Biochemist: What is the target, and where does the binder sit?

Structural biologist: It is an OmpR/PhoB-type domain-containing protein from Phytohabitans, possibly just one domain of it. The binder, a nanobody, covers its N-terminal strand, a neighbouring helix, and nearby strands and loops. All structures and binding outcomes here are computer predictions, not measurements.

Biochemist: The target sequence is: MLRWLDREVELTRLEHDFLHRLLDAPGQVLTYERLHLEVWGNQHLGRGSDIHSVVRRVRRKLAEVQAAATIHAVRGVGFRLTAA

The starting nanobody is: QVQLQESGGGLVQAGSSLRLACAATGSTSNIGIMGWYRQAPGKQRGMVAIITRGGRTNYADSVKGRFTISRDNAKNTVYLQMNSLKPEDTATYYCHASKHPFFILEGSGYDYWGQGTQVTVSS

The two are predicted to dock like this:
């Protein structure tokens, strides 16, 4: 469950684990390679939603609850969680 | 790890006031947000009020103007002053603390909840 104020939305396990990894290092850029290894390689092996599909869905869900954060893409490098 | 302990609940008549307190202990140095949520029987847990370390507040519409949240950062304690209480305010009130100011991610280990304190407002 992702929640902010009086709003909430369900996350899949993959979406939760992806967002959790970004929370561990707020504002730091996590590379595509590191995210694949740490999220897909540890708990979501095999075929699943690709990283860009997950980012798109999590961004939508963060907006749905009007969270004070967003996922910022660093072109060619990876993603970071920043204050909105 | 953070432990939250609520106090100040009780049974009061409509129109009365109560003040809730919640003390945080443990690894409290990085608590960015504290707040109060409430849950009546058969309803989802809903936000009542939140306050940041810097003092910015947000209130549910149903309590705005009647409830005031405040925070003592030195004591890691959050307070909820509840004035003009109504029977509709009857609920279990839960203290919440978050180490991140952005959102609550359940199961992440960055959000902490108290056991709750009962507030009952009779007409």
């Amino acid at each position: 469950m992702l929640r902010w104020l009086d709003r909430e939305v369900e996350l899949t396990r993959l979406e939760h684990d992806f967002l959790h990894r970004l929370l561990d290092a707020p504002g730091q850029v996590l590379t595509y390679e590191r995210l694949h290894l740490e999220v897909w390689g540890n708990q979501h092996l095999g075929r699943g939603s690709d990283i860009h599909s997950v980012v798109r869905r999590v961004r939508r869900k963060l907006a749905e609850v009007q969270a004070a954060a967003t996922i910022h893409a660093v072109r060619g490098v990876g993603f970071r969680l920043t204050a909105a | 790890q953070v432990q939250l302990q609520e106090s100040g609940g009780g049974l009061v008549q409509a129109g009365s006031s109560l003040r809730l307190a919640c003390a945080a202990t443990g690894s409290t140095s990085n608590i960015g947000i504290m707040g109060w949520y409430r849950q009546a029987p058969g309803k989802q847990r809903g936000m009542v009020a939140i306050i940041t370390r810097g003092g910015r507040t947000n209130y549910a519409d149903s309590v705005k103007g009647r409830f005031t949240i405040s925070r003592d950062n030195a004591k890691n304690t959050v307070y909820l002053q509840m004035n003009s209480l109504k029977p509709e305010d009857t609920a279990t009130y839960y203290c919440h603390a978050s180490k991140h100011p952005f959102f609550i991610l359940e199961g992440s280990g960055y959000d902490y909840w108290g056991q709750g304190t009962q507030v009952t407002v009779s007409s």

Numbering is sequential along each chain, without an antibody scheme. Each round edits the parent sequence, the best nanobody so far. What happens with His100Arg and Phe102Leu, both in CDR3?

Structural biologist: His100 rests on target Leu23. Phe102 lies against target Ala68, Ala69 and Ala83, with a backbone hydrogen bond to Ala68. Predicted affinity is lower. No reliable pose emerges, and neither edit can be singled out.

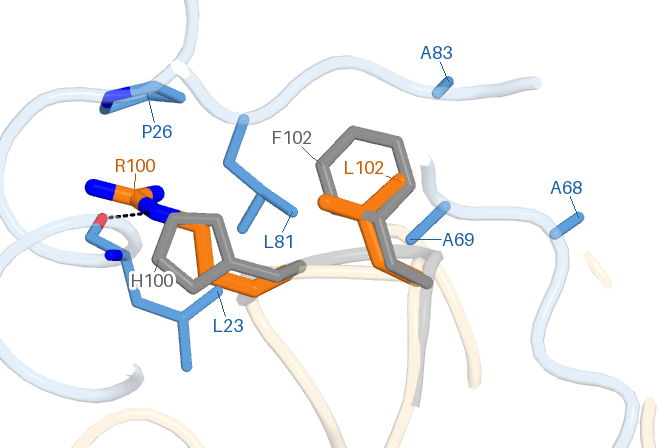
His100Arg and Phe102Leu near target Leu23, Ala68, Ala69 and Ala83, with old side chains gray, new ones orange and target residues blue. Dashes in these pictures mark polar contacts in a single prediction; the description keeps to bonds found in a majority of the models.

Biochemist: And Phe102Leu alone?

Structural biologist: It replaces the same ring on the target's alanine patch, and is expected to hurt. The pose is again uncertain. Leucine may cover the patch less well in this background, so the starting sequence stays.

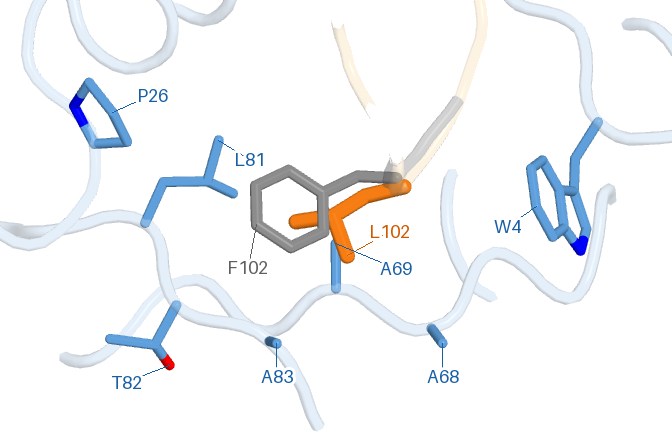
Phe102Leu near target Ala68, Ala69 and Ala83.

Biochemist: What about Phe102Leu with Asn58Phe in CDR2 and Asp111Glu in CDR3?

Structural biologist: Besides Phe102 on the alanines, Asn58 touches target Leu5, while Asp111 has no steady partner. Predicted affinity increases, and all three edits enter the parent sequence. Phe58 meets target Trp4 as well as Leu5, and Leu102 keeps the alanine contacts without the backbone bond. Glu111 forms a salt bridge to target Arg3, which also gains hydrogen bonds from binder Tyr37 and His96. Aromatic packing and a longer acid plausibly help, though their shares are unknown.

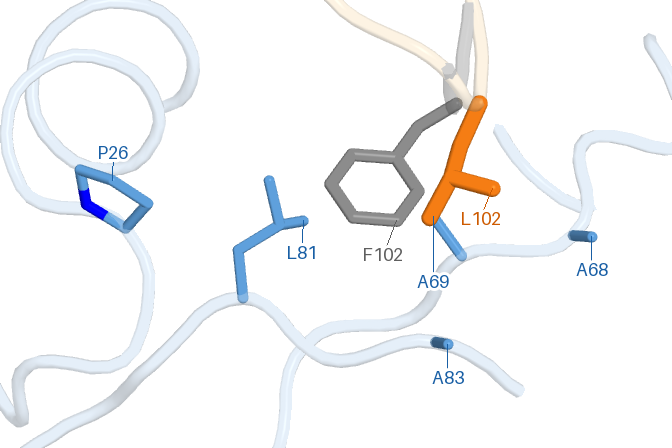
Phe102Leu beside target Ala68, Ala69 and Ala83.

Biochemist: How do Ile33Leu in CDR1 and Tyr110Asp in CDR3 fare?

Structural biologist: Ile33 sits against target Trp4, and Tyr110 hydrogen-bonds to target Asp24. The pair is predicted to bind more tightly, and both are carried forward. Leu33 stays on Trp4. Asp110 bonds to target His20 but puts a negative charge near Asp24. This round cannot say which edit is responsible.

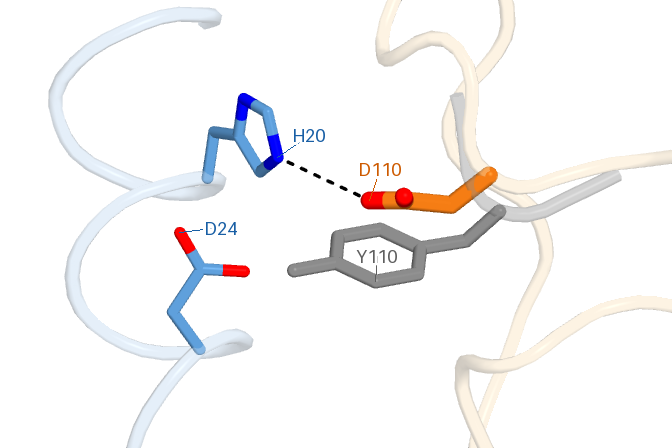
Tyr110Asp beside target His20 and Asp24.

Biochemist: What does Glu106Asp do in CDR3?

Structural biologist: Glu106 forms a salt bridge with target Arg3, lies near the like-charged Glu8, and makes backbone-mediated bonds to Met1 and His16. Predicted affinity decreases. Aspartate keeps those bonds and avoids Glu8, but binder Tyr37 loses its bond to Arg3. Perhaps the shorter acid holds that arginine in a less useful position.

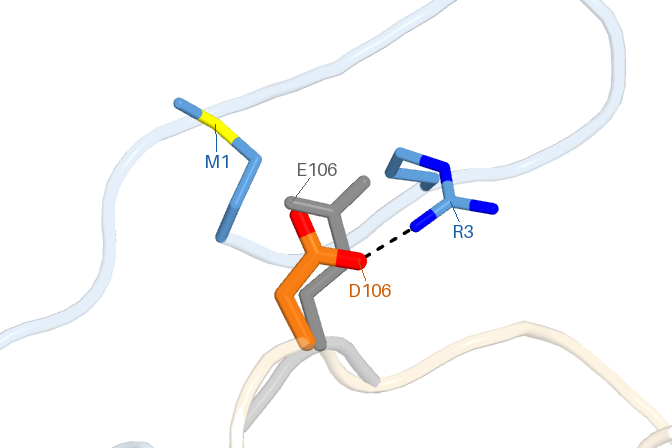
Glu106Asp beside target Met1 and Arg3.

Biochemist: And Ile104Thr, in the same loop?

Structural biologist: Ile104 pairs its backbone with target Arg3 and packs against that residue. The predicted effect is negative. Threonine keeps both contacts, so they don't explain the drop, though it does offer less nonpolar surface.

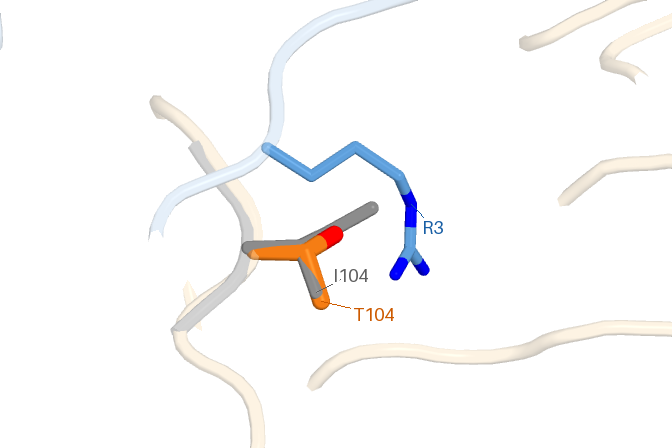
Ile104Thr beside target Arg3.

Biochemist: What about its neighbour, with Phe103Gly?

Structural biologist: Phe103 sits among target Leu2, Leu19, Leu23, Leu62, Ala67, Ala69 and Leu81. Predicted affinity is much lower, and the binder has no dependable placement. Glycine presumably leaves that hydrophobic pocket empty and makes the loop floppier.

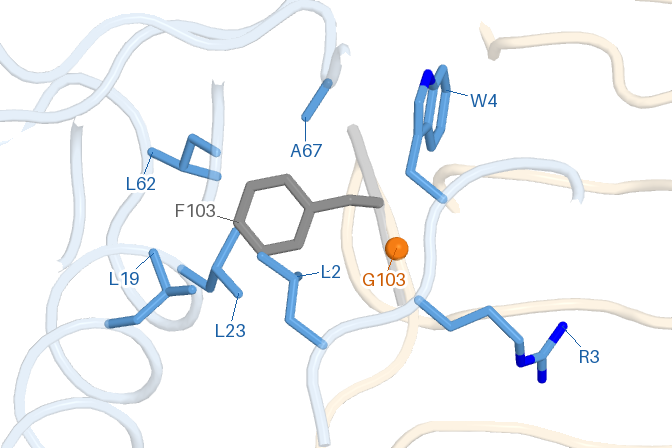
Phe103Gly among target Leu2, Leu19, Leu23, Leu62 and Ala67.

Biochemist: How about Ile104Trp together with Leu105Val?

Structural biologist: Ile104 lies along target Arg3, while Leu105 packs against His16, Leu19, His20 and Leu23 on the target helix. The pair is expected to hurt badly. No convincing pose forms. Tryptophan may crowd the strand, or valine may fall short of the helix, or both.

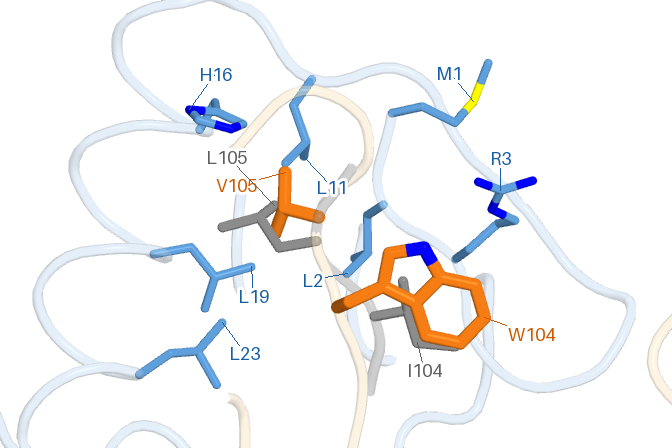
Ile104Trp and Leu105Val near target Arg3, His16, Leu19 and Leu23.

Biochemist: What comes of Phe58Glu with Ser108Phe?

Structural biologist: Phe58 covers target Trp4 and Leu5, and Ser108, in CDR3, touches target His20. This variant is predicted to bind more weakly. Phe108 reaches target His16 as well as His20, but Glu58 keeps only Leu5. Putting a charge on that nonpolar patch may be the cost, although the edits aren't separated.

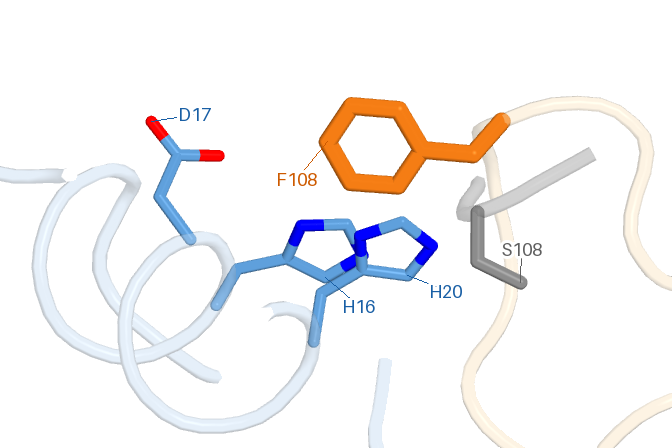
Ser108Phe beside target His16 and His20.

Biochemist: And Leu105Tyr?

Structural biologist: Leu105 nestles against the target helix, from His16 to Leu23. Predicted affinity falls sharply. Tyrosine leaves the helix for target Met1, and binder Phe103 loses target Leu19 and Leu81. The ring is probably too large for leucine's place, so the neighbouring anchor is disturbed too.

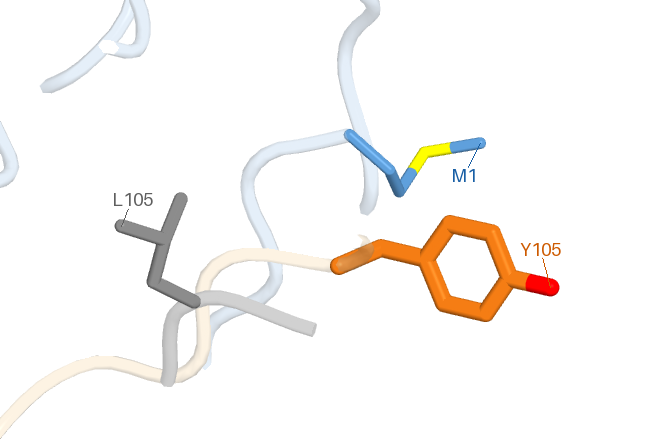
Leu105Tyr near target Met1, with the old binder laid onto the new pose.

Biochemist: What does Phe58Val do?

Structural biologist: It replaces the ring lying on target Trp4 and Leu5, and the predicted effect is strongly negative. Valine touches only Leu5. Being hydrophobic is apparently insufficient without reaching the tryptophan.

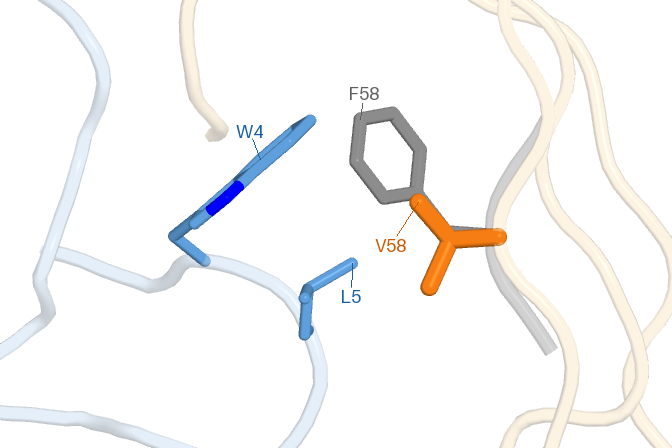
Phe58Val beside target Trp4 and Leu5.

Biochemist: How does Ile104Leu fare?

Structural biologist: Ile104 has the backbone pairing and packing with target Arg3. With its isomer, predicted affinity is far lower. Leucine retains both contacts, so they leave the loss unexplained. Isoleucine's branching next to the backbone favors a strand conformation, which might matter, though threonine shows that branching alone isn't enough.

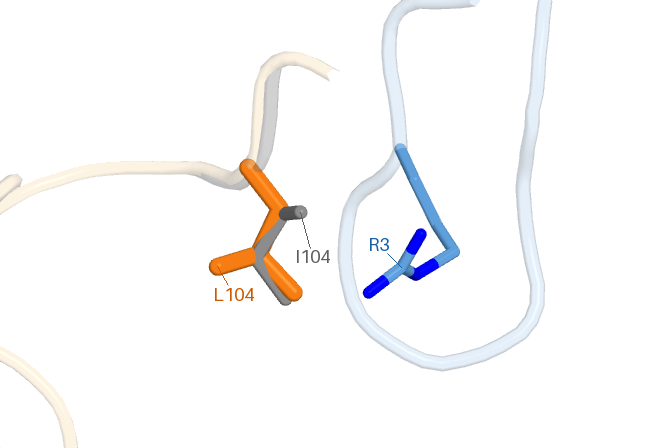
Ile104Leu beside target Arg3.

Biochemist: And Phe58Met?

Structural biologist: Again the starting point is phenylalanine on target Trp4 and Leu5. The variant is predicted to bind much more weakly. Met58 misses Trp4, and binder Met47, in the framework, loses Leu5. A flexible chain seems a poor substitute for a flat ring here.

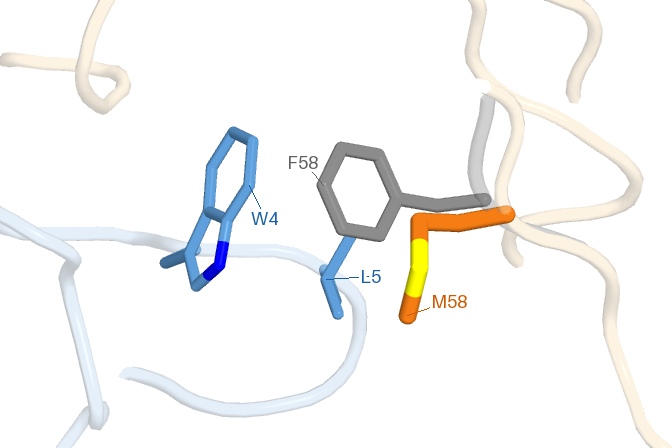
Phe58Met beside target Trp4 and Leu5.

Biochemist: What about Phe58Leu, Ser108Asp and Glu111Arg together?

Structural biologist: Phe58 contacts target Trp4 and Leu5, Ser108 contacts His20, and Glu111 pairs with Arg3. Predicted affinity decreases steeply, with no trustworthy pose. Losing the ring and facing target Arg3 with another positive charge are both plausible causes, but neither is isolated.

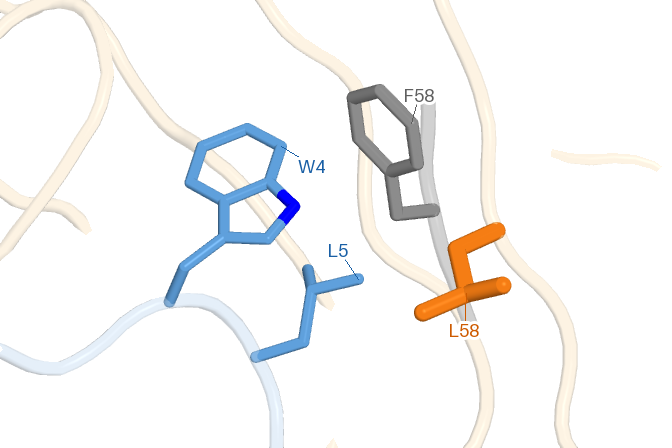
Phe58Leu near target Trp4 and Leu5.

Biochemist: What happens with Asp110Tyr, which restores the original residue?

Structural biologist: Asp110 hydrogen-bonds to target His20 while sitting close to Asp24. Predicted affinity is higher, and tyrosine rejoins the parent sequence. It bonds to Asp24, probably replacing repulsion with a favorable contact. The design now differs from the round three sequence only by Ile33Leu, so that edit appears to account for the gain in round four.

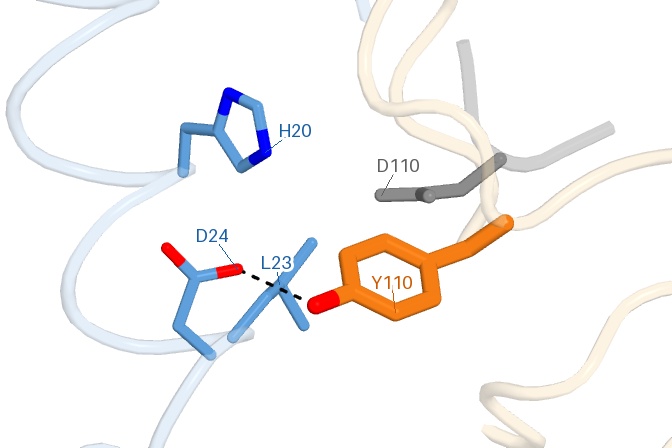
Asp110Tyr beside target His20, Leu23 and Asp24.

Biochemist: And Glu111Leu?

Structural biologist: Glu111 makes its salt bridge to target Arg3. The edit is expected to hurt greatly, and the pose becomes uncertain. Leucine cannot pair with arginine, which suggests that a well-placed negative charge matters here.

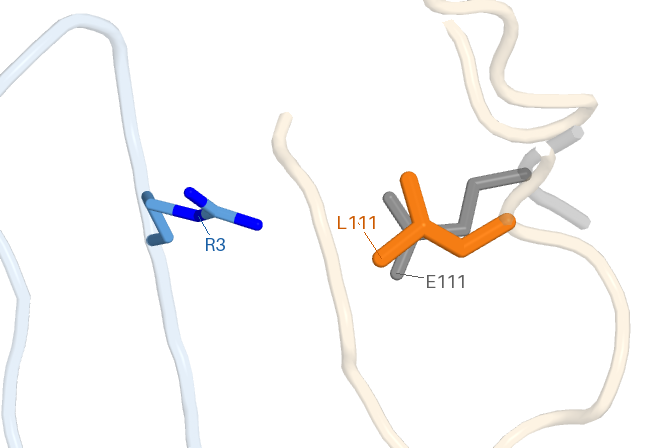
Glu111Leu near target Arg3.

Biochemist: How does Ile104Leu do now that Tyr110 is back?

Structural biologist: Ile104 still runs alongside target Arg3, backbone to backbone. Predicted affinity is again far lower, this time without a reliable pose. The preference for isoleucine holds in both backgrounds.

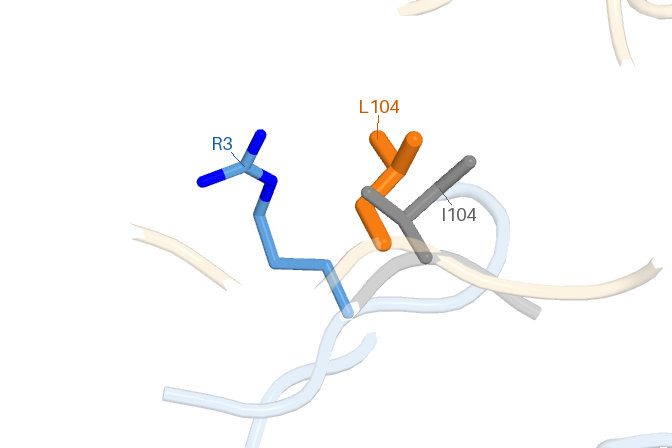
Ile104Leu near target Arg3.

Biochemist: What about Leu105Ser?

Structural biologist: Leu105 lies against target His16, Leu19, His20 and Leu23. The predicted effect is negative and large. Serine only grazes target Met1 and His16, the binder shifts, and its Leu102 leaves target Ala68 and Ala69. New contacts with target Ala84 don't compensate. A small polar group probably cannot hold the loop on the helix.

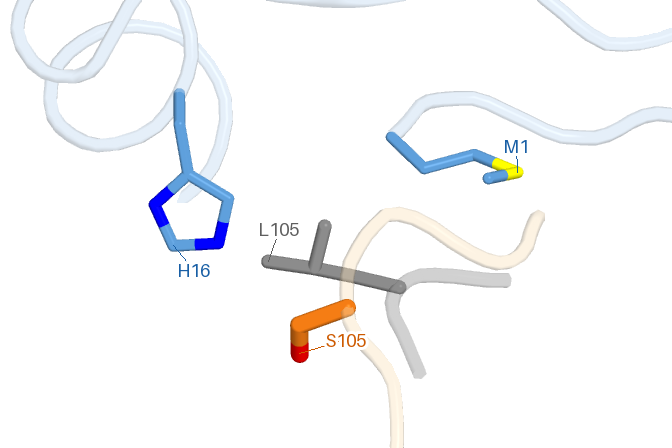
Leu105Ser near target Met1 and His16, with the old binder laid onto the new pose.

Biochemist: And His100Arg by itself?

Structural biologist: His100 rests on target Leu23. Predicted affinity increases substantially, and the edit is kept. Arginine retains that packing, reaches target Pro26 and hydrogen-bonds to the Leu23 backbone, although binder Leu102 loses target Ala68. Its length likely lets it add both packing and a polar bond at the helix end. In round one it came with Phe102Leu, which was then unfavorable even alone, so a losing pair need not condemn both edits.

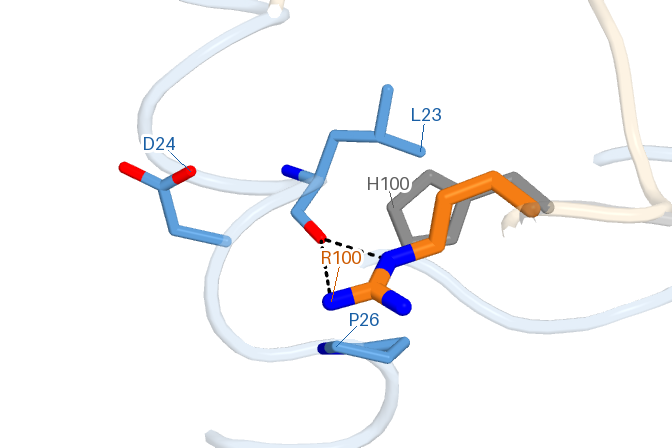
His100Arg beside target Leu23, Asp24 and Pro26.

Biochemist: Which design comes out best overall?

Structural biologist: That last one, carrying Ile33Leu, Asn58Phe, His100Arg, Phe102Leu and Asp111Glu. It is predicted to bind far more tightly than the starting nanobody, with a confidently modelled interface.

Its sequence is: QVQLQESGGGLVQAGSSLRLACAATGSTSNIGLMGWYRQAPGKQRGMVAIITRGGRTFYADSVKGRFTISRDNAKNTVYLQMNSLKPEDTATYYCHASKRPLFILEGSGYEYWGQGTQVTVSS

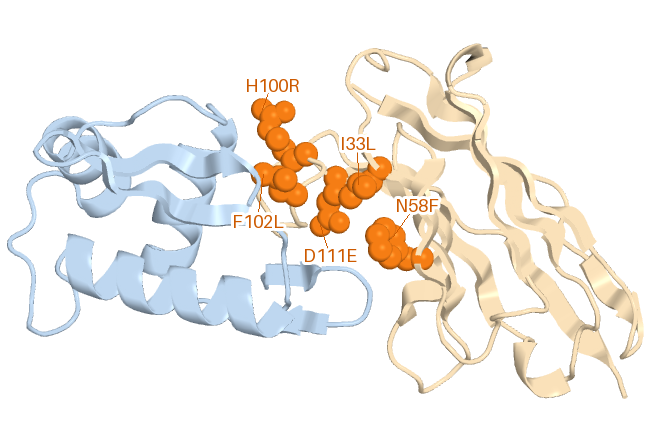
The whole final complex, with the target pale blue, the binder pale orange and side chains that differ from the start as orange spheres.

Biochemist: So what does this target want from a binder?

Structural biologist: The predictions favor a closely fitted hydrophobic core in CDR3: Phe103 in the target's leucine-rich pocket, Ile104 along its N-terminal strand and Leu105 on its helix. Around target Trp4 and Leu5, they favor an aromatic ring at binder position 58 and leucine at 33. Target Arg3 is best served by the long acids Glu106 and Glu111, supported by binder Tyr37 and His96. At the helix end, binder Arg100 and Tyr110 supply hydrogen bonds to the target's Leu23 backbone and Asp24. Leucine at binder position 102 is tolerated in this setting, without evidence that it helps.

The predictions argue against emptying the Phe103 pocket, resizing Leu105, replacing Ile104 even with its isomer, or giving up the ring at 58. They also disfavor shortening Glu106, removing the charge at 111, and placing an acid beside target Asp24.